Engineer: The target is holo-[acyl-carrier-protein] synthase from Mycoplasmatota, and the binder is an antibody Fv.

Target: MDSIGVDIVEFSRIKEMMNDKFIKRILSVKELELFNSFKSEKRKVEYLAGRFAAKEAYTKVYKKFNEKLNFTDVEVLKDEFGAPYIISKYHPEDEILVSISHSENYAVAMCIKK

Starting Fv: VH: QVQLQESGPGLVKPSETLSVTCTVSGGSITSSRYSWGWIRQPPGKGLEWIGSILNSRILGYNPSLKSRVTISVDTSKNQFSLKLSSVTAADTAVYYCARYFVLYDDDNTEPIFLYGDHWGQGTLVTVSS VL: DIQMTQSPSTLSASVGDSVTITCRASQSIYDYLAWYQQKPGKAPKLLIYKASWLQSGVPSRFSGSGSGTEFTLTISSLQPDDFATYYCQQTDKAPLTFGQGTKLEIK

Modelled complex:
Amino acid sequence: MDSIGVDIVEFSRIKEMMNDKFIKRILSVKELELFNSFKSEKRKVEYLAGRFAAKEAYTKVYKKFNEKLNFTDVEVLKDEFGAPYIISKYHPEDEILVSISHSENYAVAMCIKK
Amino acid sequence: QVQLQESGPGLVKPSETLSVTCTVSGGSITSSRYSWGWIRQPPGKGLEWIGSILNSRILGYNPSLKSRVTISVDTSKNQFSLKLSSVTAADTAVYYCARYFVLYDDDNTEPIFLYGDHWGQGTLVTVSS
Amino acid sequence: DIQMTQSPSTLSASVGDSVTITCRASQSIYDYLAWYQQKPGKAPKLLIYKASWLQSGVPSRFSGSGSGTEFTLTISSLQPDDFATYYCQQTDKAPLTFGQGTKLEIK
């Protein structure tokens, strides 16, 4: 049976939580480098919110994990056609479909385990 | 379930073109996230990455071989091929094909290769007169 | 090109030992590093990717660590099946260079 996870994240919430400790707890090494390369705060907030929403949605696909889940071990990249794709240390045999969208004030992400 | 199998000539004369073909079964060669690569290993030596291709687009060639190497895809046969021109004895090696998982970050057009998870058994190509 | 320096080139150990193999990159590759095992006459087998993520079906006595430029593969409680040659490969960007290999021999 397929499982689904959804998460919605307000940009204002991200702005409140956004400090070095929080960012490093969410972003992988590569994601952090990209985040730090952005010049505008708006883009930084959108990126972090999208990644946080995606990783939260990812965790909701599963009932439990066999070990403590670290968001730095869940990475969101893009495929050849620009579609978001999750790689994860956890459940390496699973394929997770992910979609991320945002408006002016929110990011939303959905994950489906096939 | 995906399986890769190399086929090649066994023996190639110096100055000629080395040609090896990889047949992919159990999955499509066309993909949004899997690239198809060539790696070689001279007898008793280490592994050397040659290049890779995704959906008929070259993702890169090893600079040491770039002037002599061509990788191509035949989607109708679910195959991809390596040609290496002007060979010498130094090109004697086991030639492996492999599938690499490939993704991109948000603003980067350069691929990030993650791992090579399926390899063919390899085919020895000897360059000798 | 990113140079990968692997050490030691040969390592002797006994069944039950723990061993560590290191791999150093000439520039940061973040955590985009893979480890492979290769036995004579066989293709390389993926063990670990993303520096520390264990490939499905690989025993947990294999572990990887590191980021940036320095990486280690640790094999705890060596089994007879573990005597092989090990390669690291940087997978951040082409050309996907390998370390020169570490041959793990039975003592």

Where does it sit?

Analyst: Across helices carrying K30 and R43, strands carrying E75, K78 and Y85, and a loop carrying E80. Target residues have no prefix; H: and L: mark the heavy and light chains, each numbered sequentially. All structures and outcomes here are computed, not measured.

Engineer: The first trial is H:V102T/H:L114I, in CDR-H3. H:V102 has no steady contact, and H:L114 rests on I87. Is predicted binding worse?

Analyst: No, better, so this becomes the template, our running best. H:T102 also lacks steady contact, H:I114 stays on I87, and H:Y104 loses its hydrogen bond to E80. These contacts don't explain the gain.

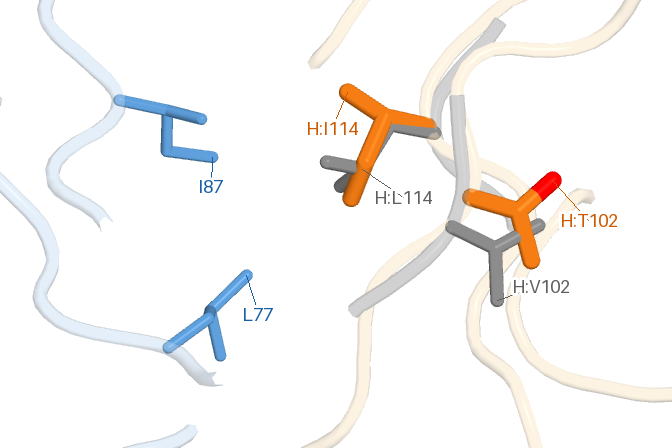
H:V102T/H:L114I near L77 and I87, with old side chains gray, new ones orange and target residues blue. Only one of the repeated predictions is pictured each time, with dashes for its possible hydrogen bonds; the text follows the consensus of the predictions, so the two can differ.

Engineer: In CDR-H1, H:S32 lies against D79 and F81, its backbone bonded to E80's. Is H:S32R bad news for predicted binding?

Analyst: Neither good nor bad, so serine stays. Arginine keeps those contacts and adds a salt bridge to D79, which perhaps only repays the cost of immobilizing a long side chain.

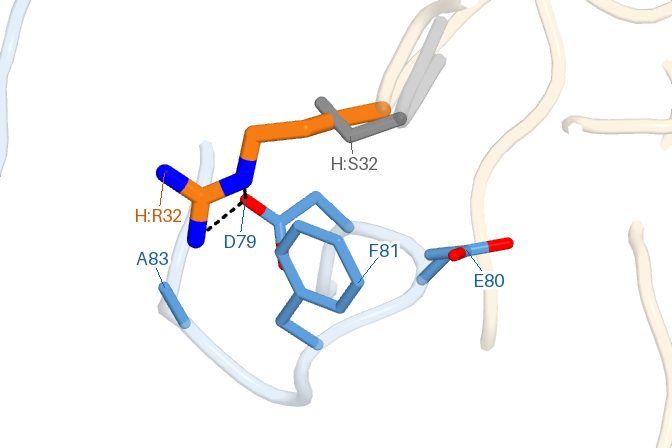
H:S32R with D79, E80 and F81.

Engineer: H:F101 packs against Y85, and H:D105 forms a salt bridge with K30. Is H:F101S/H:D105N modelled as tighter or looser?

Analyst: Neither, and the template stands. Serine loses Y85 and asparagine only grazes K30. New hydrogen bonds may compensate: H:R33 to Y85, H:Y104 to E80 and L:Y30 to E33.

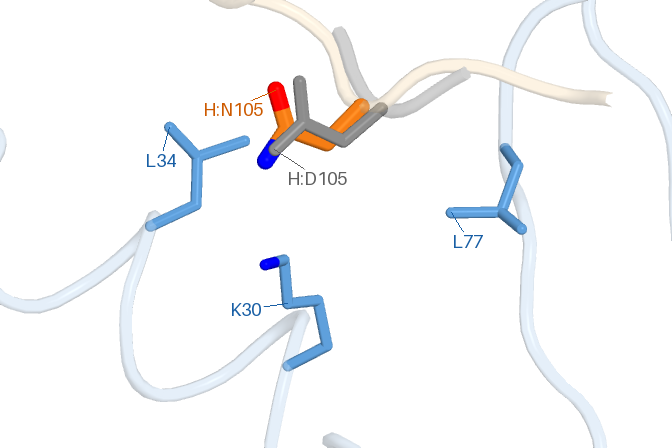
H:D105N with K30, L34 and L77.

Engineer: H:L103 touches L77, K78, D79 and Y85. L:W53 hydrogen-bonds to D73 and covers I87, S88 and K89. Judge H:L103Y/L:W53Y: does predicted binding drop?

Analyst: Yes, steeply, leaving no reliable pose. Tyrosine may crowd the strands at H:103 or cover less surface at L:53; either could be responsible.

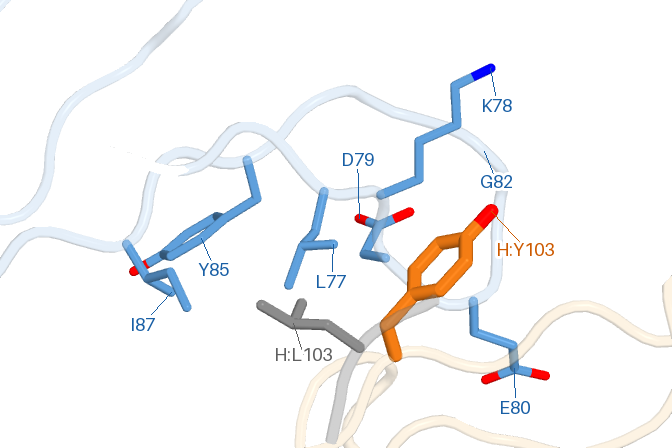
H:L103Y laid onto the template's pose, with L77, K78, D79 and Y85.

Engineer: Does H:F101L, replacing the ring against Y85, weaken predicted binding?

Analyst: No, it strengthens it, and joins the template. Leucine still meets Y85, and H:R33 gains a hydrogen bond there, though L:Y32 stops packing against E75. A smaller hydrophobic side chain may leave H:R33 room.

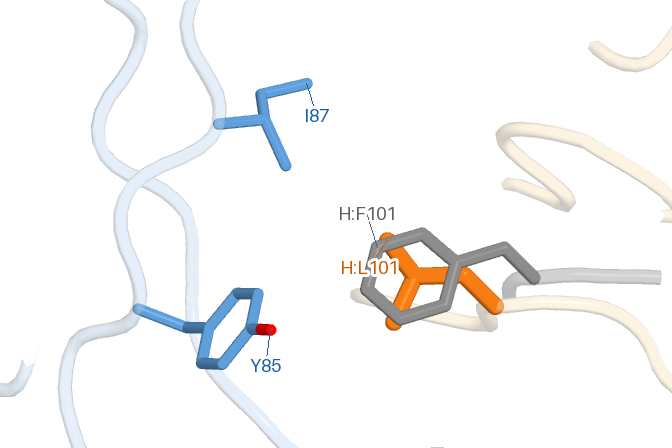
H:F101L with Y85 and I87.

Engineer: H:R33 engages Y85 and pairs with E95, while H:R57 in CDR-H2 pairs with E80. Is H:R33L/H:R57E predicted to bind worse?

Analyst: Yes, far worse, and the Fv cannot be placed confidently. Both positive charges go, and glutamate would face E80, so repulsion is plausible, though neither mutation is isolated.

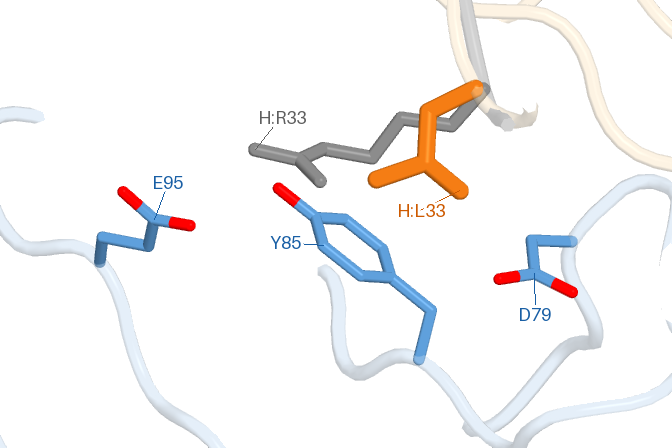
H:R33L laid onto the template's pose, with D79, Y85 and E95.

Engineer: In CDR-L1, L:Y32 leans on K30 and hydrogen-bonds to E75. Is L:Y32F bad news in the prediction?

Analyst: Yes, so tyrosine stays. Phenylalanine keeps the K30 contact but lacks the hydroxyl, suggesting that the bond to E75 matters.

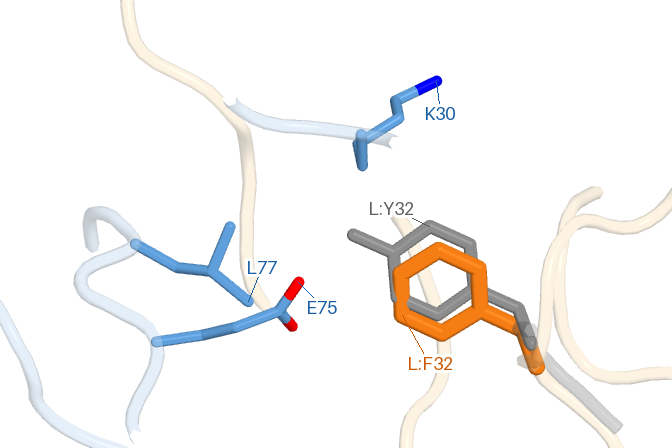
L:Y32F with K30, E75 and L77.

Engineer: H:L101 contacts Y85. H:Y104 lies along D79 and E80, its backbone paired with K78's. Is H:L101V/H:Y104H expected to be tighter or looser?

Analyst: Much looser, with no dependable pose. Since serine was tolerated at H:101 in another pairing, I suspect histidine, which offers less packing surface than tyrosine, but that is unproven.

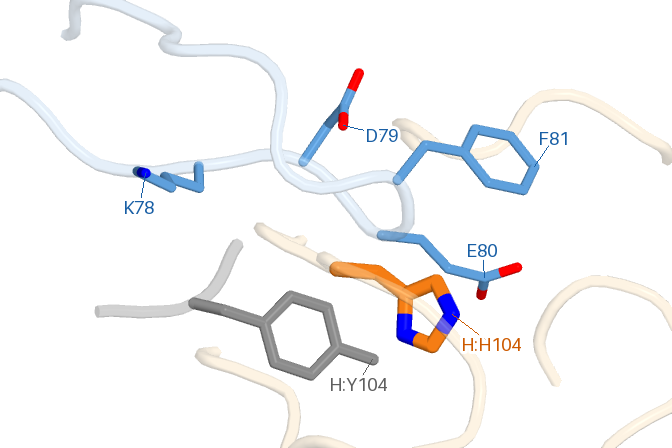
H:Y104H laid onto the template's pose, with K78, D79 and E80.

Engineer: H:L103 now touches L77, K78 and Y85, and H:D105 pairs with K30. With H:L103G/H:D105A, does computed binding drop?

Analyst: No, it climbs, and both enter the template. The backbones of H:G103 and H:T102 hydrogen-bond to Y85, alanine rests on K30, and H:Y104 gains K78 packing and a bond to E80. Losses include the K30 salt bridge and H:R33's bonds to Y85 and E95. Less bulk probably lets the loop settle closer, though the mutations share the credit.

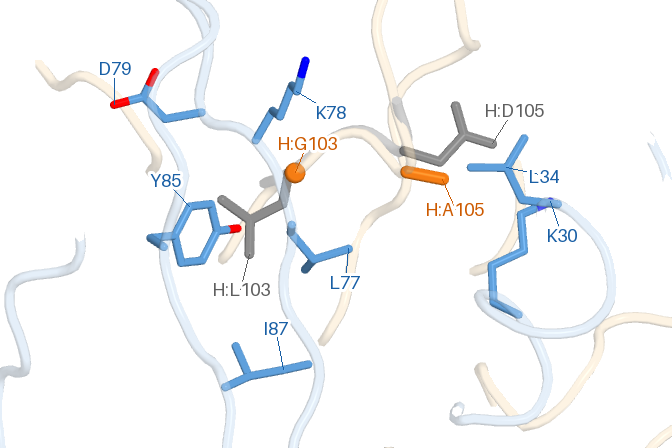
H:L103G/H:D105A with K30, L77, K78 and Y85.

Engineer: H:Y104 holds K78, D79 and E80, and L:Y32 holds K30 and E75. Does H:Y104W/L:Y32F make a weaker predicted binder?

Analyst: Yes, far weaker. The pose changes, putting tryptophan among F22, R25, I26, F52 and F71, and phenylalanine on N19. L:Y32F already hurt alone, and tryptophan may fit the original site poorly.

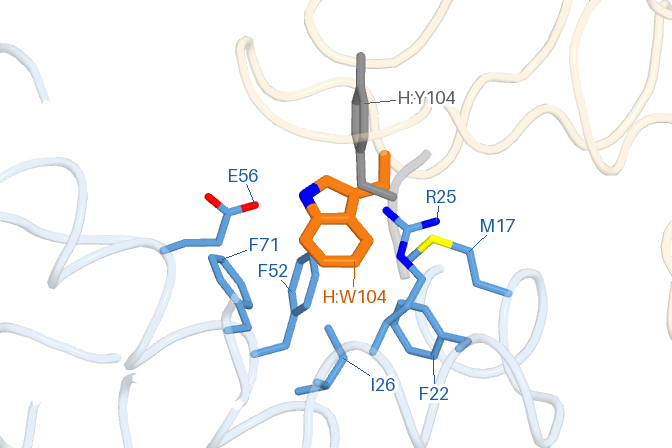
H:Y104W with F22, I26, F52 and F71, the template laid onto the variant's pose.

Engineer: H:T102 bonds to Y85 through its backbone. Is the reversion H:T102V worse in the prediction?

Analyst: No, equivalent, so threonine remains. Valine makes the same bond, which needs no side-chain hydroxyl. This hints that H:L114I drove the first gain, although the surrounding loop has since changed.

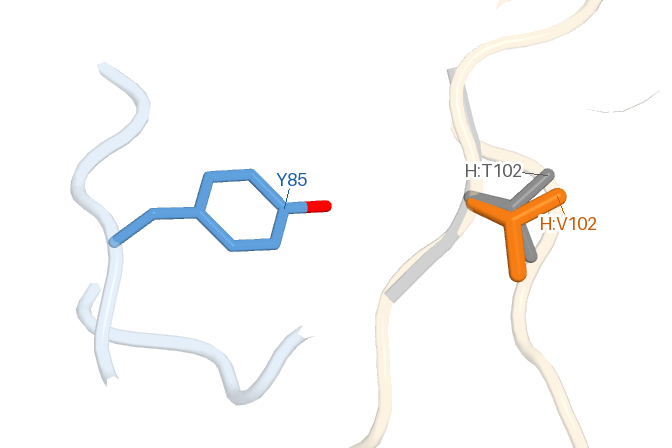
H:T102V with Y85.

Engineer: H:D106 touches L34 and forms salt bridges with R43 and K78; H:I112 rests on K30. Is H:D106V/H:I112E bad news for modelled binding?

Analyst: Yes, very bad. Valine merely brushes L34 and loses both bridges. H:E112 and L:D92 now pair with K30, but apparently cannot replace what the aspartate and isoleucine supplied.

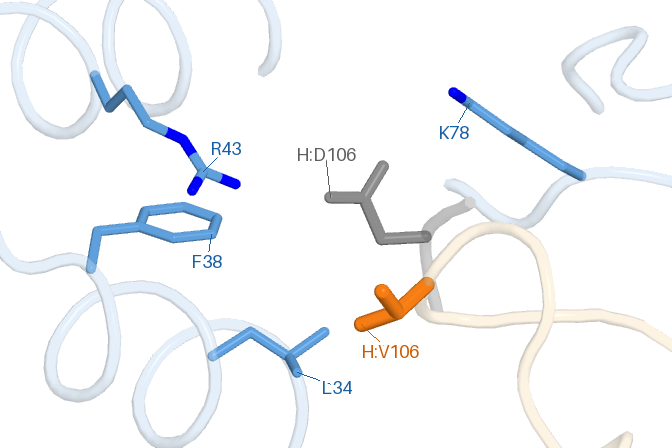
H:D106V with L34, R43 and K78.

Engineer: H:T102 has its backbone bond to Y85, and L:D31 touches V29, near the like-charged E75. Is H:T102W/L:D31P predicted tighter or looser?

Analyst: Far looser. Tryptophan keeps that bond and reaches E80, while proline scarcely meets V29. The H:R57–E80 bridge, H:G103–Y85 bond and H:Y104 packing on K78 disappear. Tryptophan may displace its neighbours, or proline may distort CDR-L1.

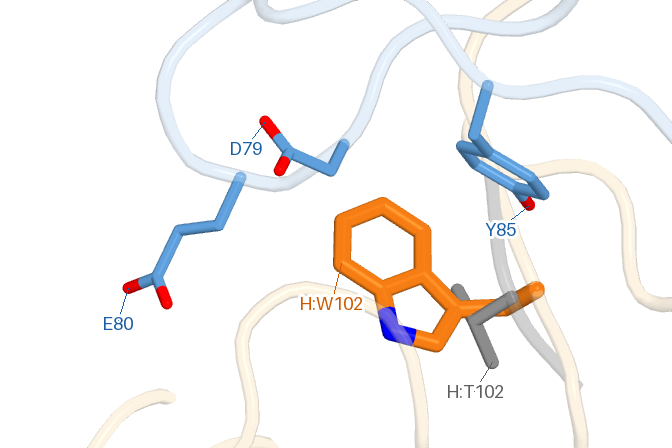
H:T102W with D79, E80 and Y85.

Engineer: H:R33 packs against Y85, and H:D106 bridges R43 and K78. Under H:R33M/H:D106F, does expected binding drop?

Analyst: Yes, sharply. The pose shifts, methionine and phenylalanine only skim R13 and E56 respectively, and H:D107 loses its salt bridge to K78. Removing the charge at H:106 is again a likely contributor.

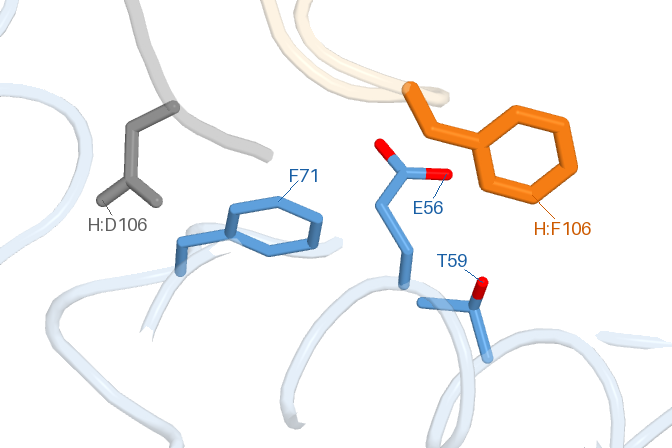
H:D106F with E56, T59 and F71, the template laid onto the variant's pose.

Engineer: H:R33 sits on Y85, and H:D107 pairs with K78. Does H:R33Y/H:D107E weaken predicted binding?

Analyst: Yes, greatly, and no credible pose emerges. Glutamate preserves the charge, so its extra length or the loss of arginine may be responsible.

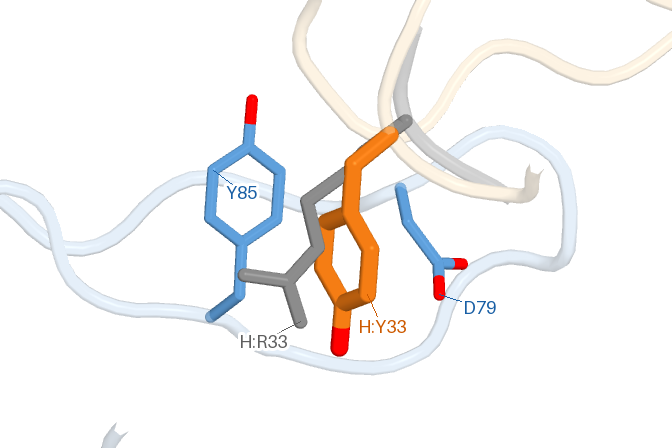
H:R33Y laid onto the template's pose, with D79 and Y85.

Engineer: Which design comes out best?

Analyst: The one carrying H:F101L/H:V102T/H:L103G/H:D105A/H:L114I. Its modelled interface is confident, and it is predicted to bind far better than the start.

Final Fv: VH: QVQLQESGPGLVKPSETLSVTCTVSGGSITSSRYSWGWIRQPPGKGLEWIGSILNSRILGYNPSLKSRVTISVDTSKNQFSLKLSSVTAADTAVYYCARYLTGYADDNTEPIFIYGDHWGQGTLVTVSS VL: DIQMTQSPSTLSASVGDSVTITCRASQSIYDYLAWYQQKPGKAPKLLIYKASWLQSGVPSRFSGSGSGTEFTLTISSLQPDDFATYYCQQTDKAPLTFGQGTKLEIK

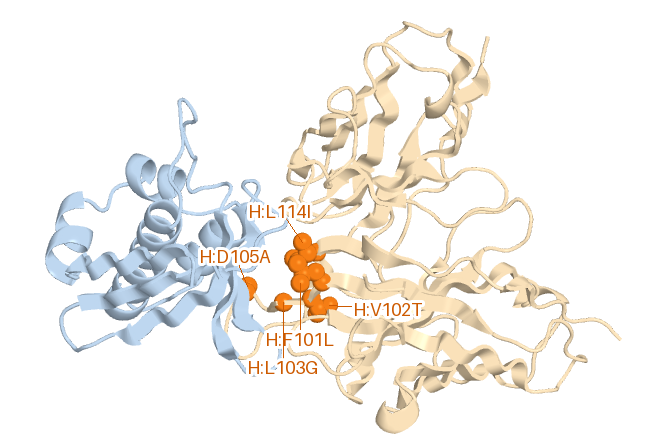
The final complex, target pale blue and binder pale orange, with side chains that differ from the start as orange spheres.

Engineer: What does this target want from a binder?

Analyst: The predictions favor a CDR-H3 whose backbone bonds to K78 and Y85: leucine at H:101, threonine or valine at H:102, glycine and alanine together at H:103 and H:105, tyrosine at H:104, and isoleucine at H:114 against L77 and I87. The clearest single side-chain preference is L:Y32's hydroxyl for E75.

They also favor keeping aspartates at H:106 and H:107 for R43 and K78, arginines at H:33 and H:57 for Y85 and E80, and L:W53 over I87, though these were changed only in paired mutations. Variants with larger aromatics at H:102 to H:104, or hydrophobic residues at H:106, all fare badly, with the same caveat. Avoid adding salt bridges for their own sake: new ones to D79 and K30 come with no predicted gain.